User: My target is a bacterial PemK/MazF family toxin from a type II toxin-antitoxin system: MIINPGDFWVADIPFTDGSASKKRPVLVLWLDGQDVIVAAVTSAAPRTPADVSLVDWRTGGLRVPSTVRLSRLDCLEQFLLLFRLGHVSPADAQRLKDVWAAHIKPRF

My starting nanobody, numbered sequentially along its chain: QVQLQESGGGLVQAGGSLRLSCAASGNISSIYAMGWYRQAPGKEREFVAGIHKEYKYDADSVKGRFTISRDNAKNTVYLQMNSLKPEDTAVYYCAAQPKGSTQQYWGQGTQVTVSS

Here is the predicted structure of the unmutated complex.
């Protein structure tokens, strides 16, 4: 299994009570040993300055116009990434990096 | 270790159907998810369809035409391909993702050729 930063995957995300899970697209941000840090991908329109609408969502392997929510981070075990959908375009990657640099930081 | 053996590829006319099979053997209790990928000449390998327990997911390019299914008694995953198009021409690979490991298992691939 090869997981790269910038990949889109369908992930198996357990509910907090452990009774079930949900499957959703995620964007891989970085790998951390046996874990992976991901941002949620949604079909909903952007709602905060940390939300990024993808222009090239189709070449990334997503099924509908999609938004990456950089304020919705998870740390998952890597095997919970089920199916690799594709990879972020260079242009969308730059948009994501710009929003990250501007908005994803501690406020203390 | 897990071994995967694909079968069912071949030549078919556009609009036709094929059913691919992927038989799993070895340490099958370690498998977490299984899926189908394909690679056309000169292109990157791309996701087609996947299955985890009752959950199924298919790529946008094949939605409504391809169906993944599983027979647990035979440890076999199937890909039913209907309404085939020339752009579906590729080598189709079965993949298995083990629990607790980053090392995927792959079959050797089966050629599907769709003539117009």
């Amino acid at each position: 299994m090869i997981i790269n930063p910038g990949d889109f995957w369908v992930a198996d995300i357990p509910f907090t009570d452990g009774s079930a899970s949900k499957k959703r697209p995620v964007l891989v941000l970085w790998l951390d040993g046996q874990d992976v840090i991901v941002a949620a991908v949604t079909s909903a329109a952007p709602r905060t300055p940390a939300d990024v609408s993808l222009v090239d969502w189709r070449t990334g392997g997503l099924r509908v116009p999609s938004t990456v929510r950089l304020s919705r981070l998870d740390c998952l075990e890597q095997f919970l990434l089920l199916f690799r959908l594709g990879h972020v375009s260079p242009a969308d990657a730059q948009r994501l990096k710009d929003v990250w640099a501007a908005h994803i930081k501690p406020r203390f | 270790q897990v071994q995967l053996q694909e079968s069912g590829g071949g030549l078919v006319q556009a609009g036709g159907s094929l059913r691919l099979s992927c038989a799993a053997s070895g340490n099958i209790s370690s498998i977490y998810a299984m899926g189908w990928y394909r690679q056309a000449p000169g292109k990157e390998r791309e996701f087609v369809a996947g299955i985890h327990k009752e959950y199924k997911y298919d790529a946008d390019s094949v939605k409504g035409r391809f169906t993944i299914s599983r027979d647990n008694a035979k440890n076999t995953v199937y890909l039913q391909m209907n309404s085939l198009k020339p752009e579906d021409t590729a080598v189709y690979y079965c993949a298995a993702q083990p629990k607790g490991s980053t090392q995927q298992y792959w079959g050797q691939g089966t050629q599907v050729t769709v003539s117009s």

How does it sit?

Advisor: All structures and binding outcomes here are computed predictions, not measurements. The nanobody covers target strand residues V10, L82, F83 and L85 with CDR2's H52, Y55 and Y57 and framework F47. Its Y32 and H52 hydrogen-bond to target D12, while CDR3 reaches target M1, Q78 and F79.

User: What do G50→A and Y57→F do in CDR2?

Advisor: They give a large predicted loss, with no reliable pose. G50 grazes target F83, and Y57 lies against target V10, R63, F83 and L85. Either the added methyl or the missing hydroxyl could be responsible.

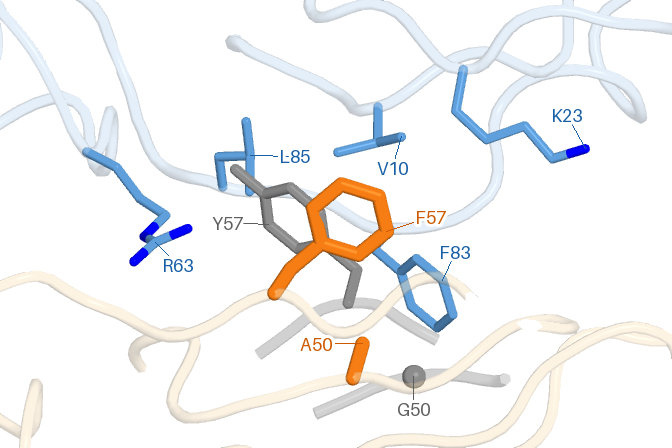
G50→A and Y57→F near target V10, R63 and F83, with old side chains gray, new ones orange and target residues blue. Dashes in these pictures mark polar contacts in a single prediction; only those that persist from model to model count as bonds in the text.

User: And Y32→N in CDR1 with T102→L in CDR3?

Advisor: Predicted binding is essentially unchanged, so neither stays. N32 gives up the hydrogen bond to target D12 and only brushes target F79 and L82. L102 still meets target Q78 but loses the backbone bond to target M1. The contacts don't explain why this costs so little.

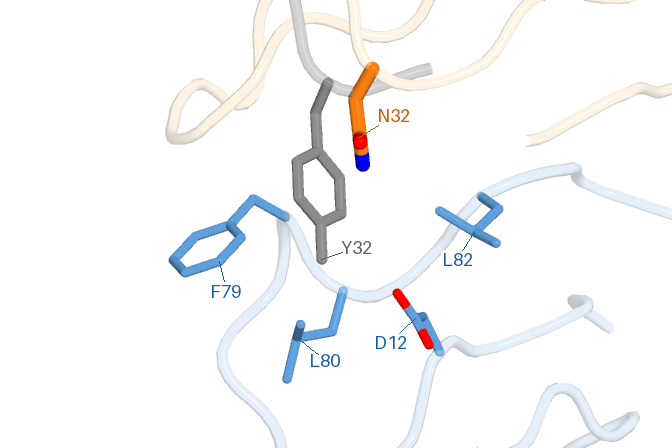
Y32→N beside target D12, F79 and L82.

User: Y57→D with P98→Y in CDR3?

Advisor: The modelled interaction gets much weaker, and placement is uncertain. Aspartate puts a charge where Y57 covers largely hydrophobic surface, while tyrosine adds bulk where P98 skims target F79. Both could hurt.

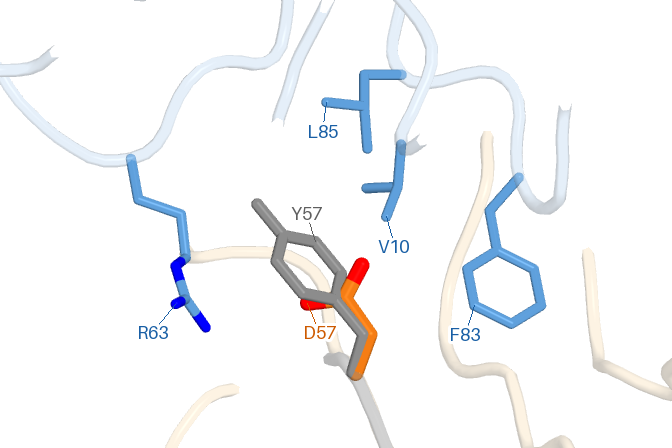
Y57→D, overlaid on the earlier pose, with target V10, F83 and L85.

User: Y32→N with Y55→N?

Advisor: This variant is predicted to bind far worse. N32 again loses target D12, and N55 only grazes target K23, where tyrosine also covers target V10 and F83. Two small polar side chains probably leave too much surface uncovered.

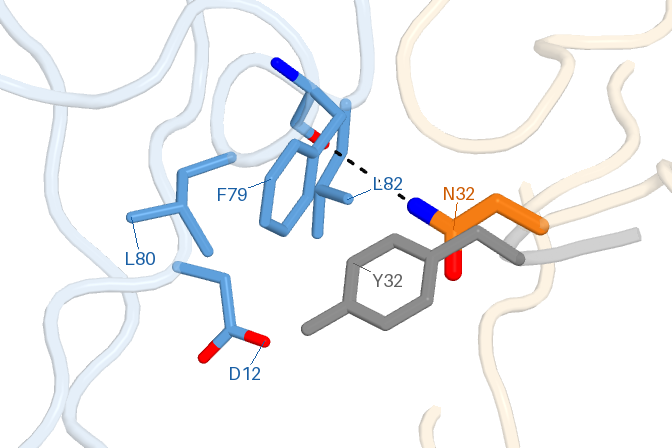
Y32→N with target D12, L80 and L82.

User: Q97→D alone, in CDR3?

Advisor: Predicted binding is much weaker, without a dependable pose. Q97 touches target M1 and hydrogen-bonds to the backbone of target F79 and L81. Aspartate is shorter and cannot donate hydrogen bonds, so it probably suits this site poorly.

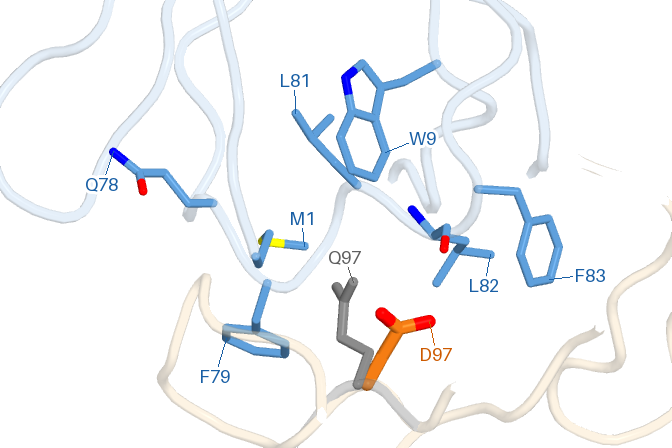
Q97→D, overlaid on the earlier pose, with target M1, F79 and L81.

User: D58→L in CDR2?

Advisor: It is a predicted gain and becomes the best design so far. D58 hardly meets target R63, whereas L58 hydrogen-bonds to it through its own backbone, and T102 picks up target Q34. The benefit may come from how the loop settles rather than from leucine's side chain.

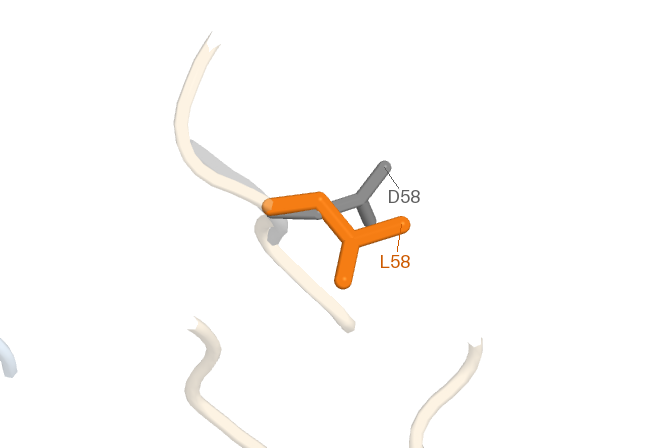
D58→L, with no target residue near enough to draw.

User: With L58 in place, what about Y32→N alone?

Advisor: It is predicted to weaken binding and is set aside. The ring's contacts with target F79, L80 and L82 shrink to a light touch on L82. Both position 32 and H52 lose their bonds to target D12, suggesting that tyrosine supports this arrangement.

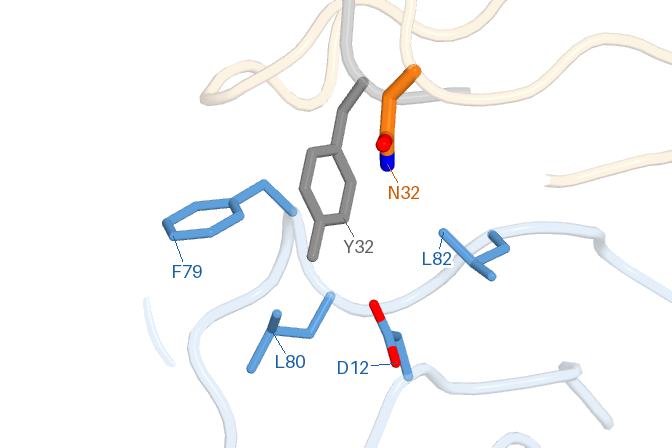
Y32→N near target D12, F79 and L80.

User: K53→P and Y55→F in CDR2, plus Q103→K in CDR3?

Advisor: Together they bring a large predicted loss. F55 keeps tyrosine's contacts and adds target L82, while positions 53 and 103 make no lasting contact before or after. Y32 leaves target F79 and L80, and H52 loses target D12. Proline may distort the loop, but its effect isn't isolated.

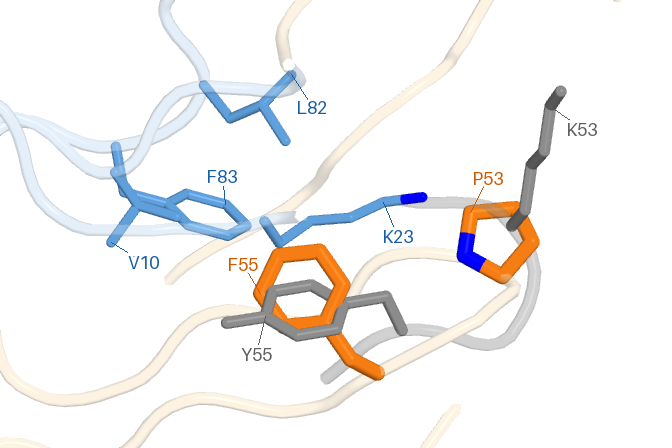
Y55→F and K53→P with target V10, K23 and F83.

User: A33→D in CDR1 with Y55→V?

Advisor: The pair is predicted to bind much worse, and no pose is convincing. A33 rests on target L82, an unlikely partner for a charge, and valine probably cannot span target V10, K23 and F83 as the ring does.

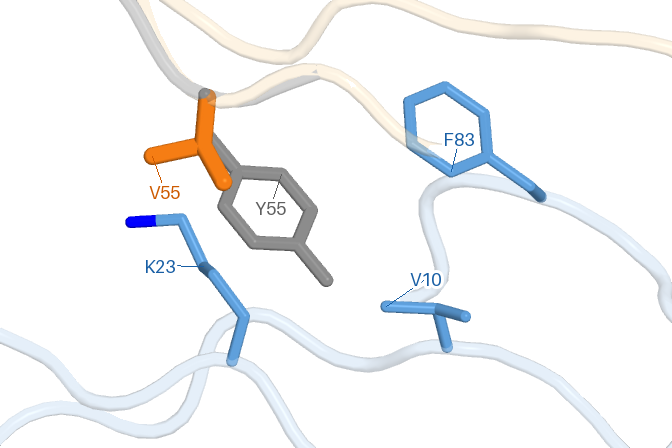
Y55→V, overlaid on the earlier pose, with target V10, K23 and F83.

User: Y57→W?

Advisor: The modelled interaction gets far weaker. Tryptophan reaches target P25, but both it and Y55 lose target F83, and L58's bond to target R63 disappears. The larger ring seems to disturb its neighbours' fit.

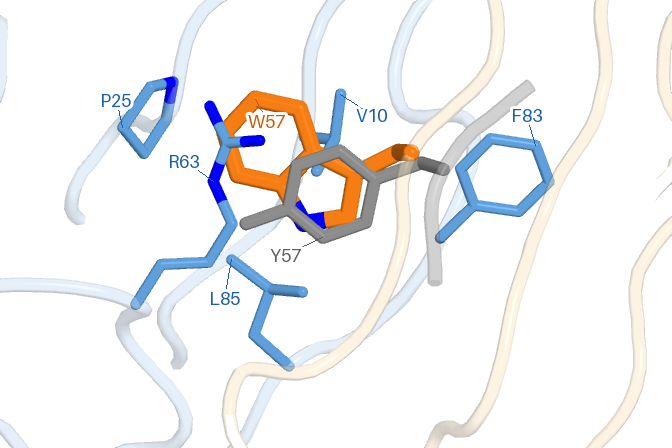
Y57→W among target V10, P25, F83 and L85.

User: G50→M with Q97→N?

Advisor: This variant is predicted to bind better and is now the best design so far. M50 presses on target F83, which glycine only grazes. N97 trades target F79 for F83 and hydrogen-bonds to target L82's backbone. The pose shifts: Y37 joins in on target F83, and Y32 leaves target D12, F79 and L80. Enclosing F83 plausibly helps, though neither substitution can be credited alone.

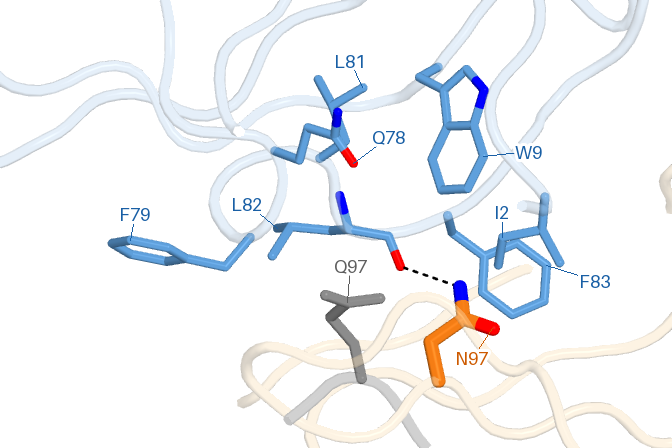
Q97→N with target F79, L82 and F83.

User: T102→L on that design?

Advisor: It is a large predicted loss, with no trustworthy pose. T102 only brushes target M1 and Q78, so its contacts explain little. Leucine is tolerated in the earlier variant with N32, so the cost seems to depend on context.

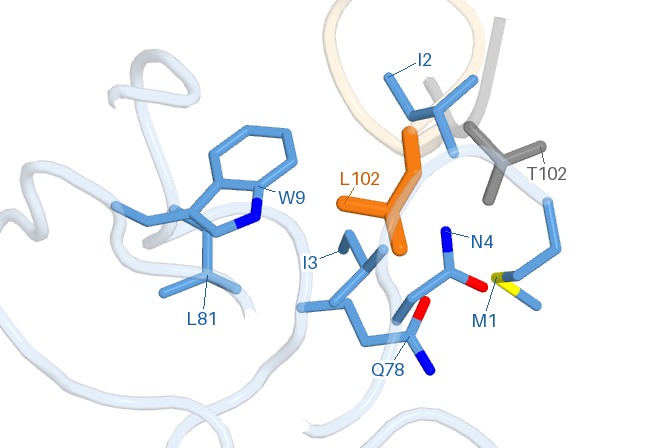
T102→L, overlaid on the earlier pose, with target M1 and Q78.

User: H52→V?

Advisor: Predicted binding is far weaker, and the pose is unresolved. Histidine lies against target L82, and a short, branched valine may not reproduce that fit despite being hydrophobic.

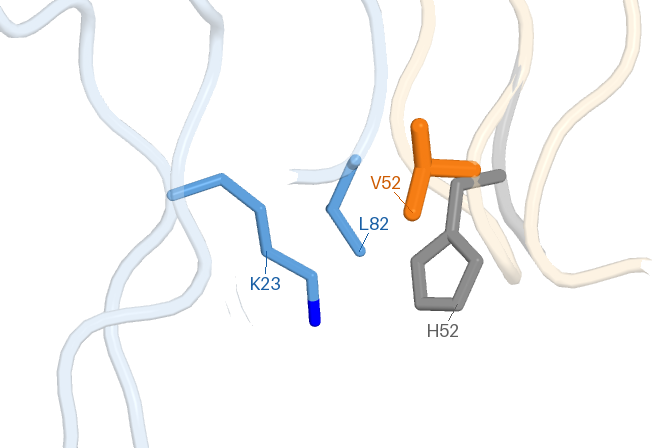
H52→V, overlaid on the earlier pose, with target K23 and L82.

User: I28→V in CDR1?

Advisor: It is predicted to weaken binding greatly. Neither side chain holds a target contact, yet A33 and H52 both lose target L82, while Y32 regains target D12. The effect looks indirect, perhaps through loop shape.

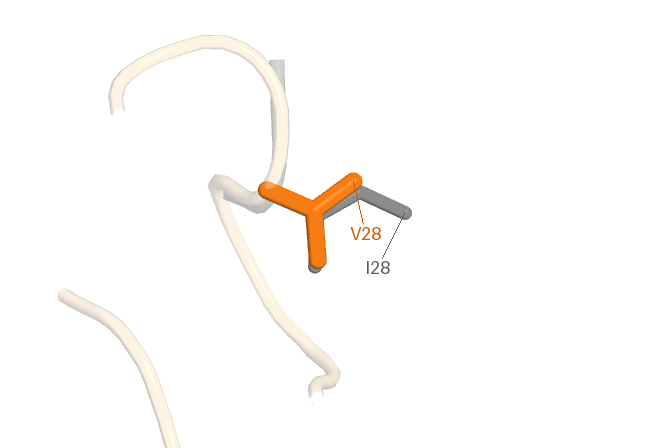
I28→V, with the old binder overlaid on the new pose and no target residue near enough to draw.

User: H52→V with K56→T, also in CDR2?

Advisor: Again there is a large predicted loss and no reliable placement. K56 only skims target R63, and threonine there does not make up for removing histidine from target L82.

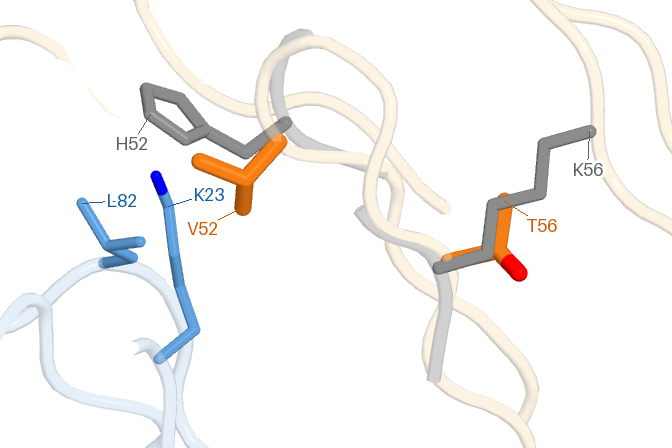
H52→V and K56→T, overlaid on the earlier pose, with target K23 and L82.

User: Y32→N, Y55→F and Q103→K together?

Advisor: Predicted binding is stronger, making this the best design so far. N32 touches target L82 only lightly, F55 keeps target V10 and K23, K103 grazes target M1, and H52 adds target K23. Y32 may be dispensable because the shifted pose has already removed most of its contacts, but the source of the gain is unclear.

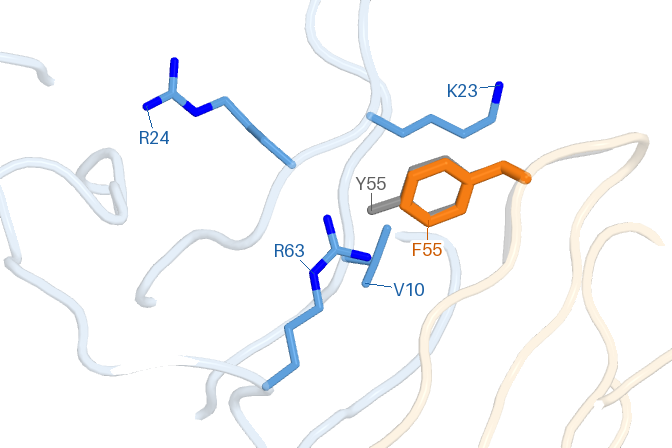
Y55→F with target V10 and K23.

User: G35→W in CDR1 with M50→Y?

Advisor: The modelled interaction gets much weaker, and the pose changes. Both positions originally face target F83. Now W35 meets target S53 and V55, and Y50 meets target V55, W57 and P65. Two big rings probably cannot fit around F83.

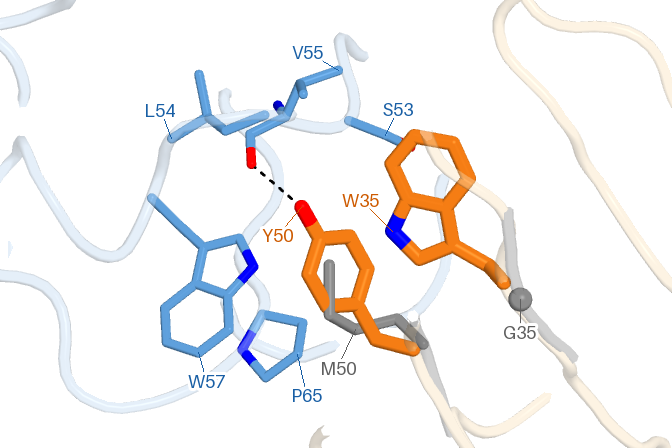
G35→W and M50→Y, with the old binder overlaid on the new pose, near target S53, V55 and W57.

User: Y57→F, T102→S and K103→L?

Advisor: This variant is predicted to bind far worse. F57 loses target L62 and tyrosine's hydrogen bond to target R63's backbone. S102 loses the backbone bond to target M1, and L103 makes no lasting contact. The missing bonds are plausible causes, though they cannot be separated.

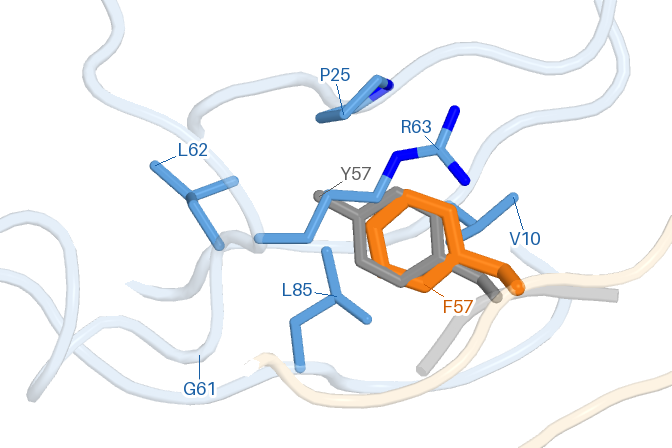
Y57→F with target V10, L62 and R63.

User: H52→V, N97→Q and T102→A?

Advisor: They produce a large predicted loss, leaving the pose in doubt. The substitutions disturb H52's contacts with target K23 and L82, N97's bond to target L82, and T102's hold on target M1. Valine at 52 is costly alone, so the others' shares are unknown.

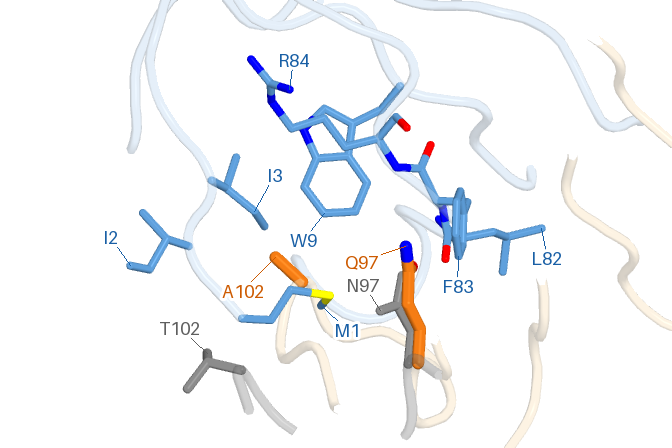
N97→Q and T102→A, overlaid on the earlier pose, with target M1, L82 and F83.

User: Which design is best overall, and what does this target want?

Advisor: The best carries Y32→N, G50→M, Y55→F, D58→L, Q97→N and Q103→K. It is predicted to bind far better than the start, with a confidently modelled interface: QVQLQESGGGLVQAGGSLRLSCAASGNISSINAMGWYRQAPGKEREFVAMIHKEFKYLADSVKGRFTISRDNAKNTVYLQMNSLKPEDTAVYYCAANPKGSTKQYWGQGTQVTVSS

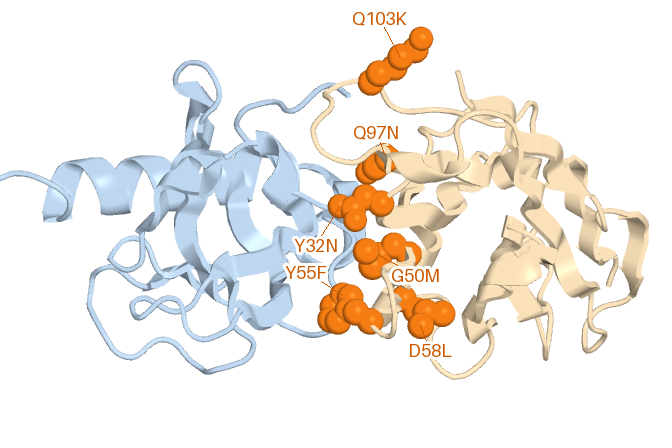
The final complex, with the target pale blue, the binder pale orange and changed side chains as orange spheres.

The predictions favor surrounding target F83 with the nanobody's Y37, F47, M50, A95 and N97, and covering target L82 with A33 and H52. They favor a ring at 55 over target V10 and K23, and tyrosine at 57, which both covers hydrophobic surface and bonds to target R63's backbone. A neutral amide at 97 and threonine at 102 supply bonds to the backbones of target L82 and M1, while framework D60 pairs with target R58. Leucine at 58 and isoleucine at 28 appear to help indirectly.

The predictions disfavor aspartate at 97, valine at 52 or 28, tryptophan at 57 and, in the later pose, leucine at 102. Less certainly, since these substitutions come in combinations, they argue against charge at 33 or 57, small side chains at 55, and large rings at both 35 and 50.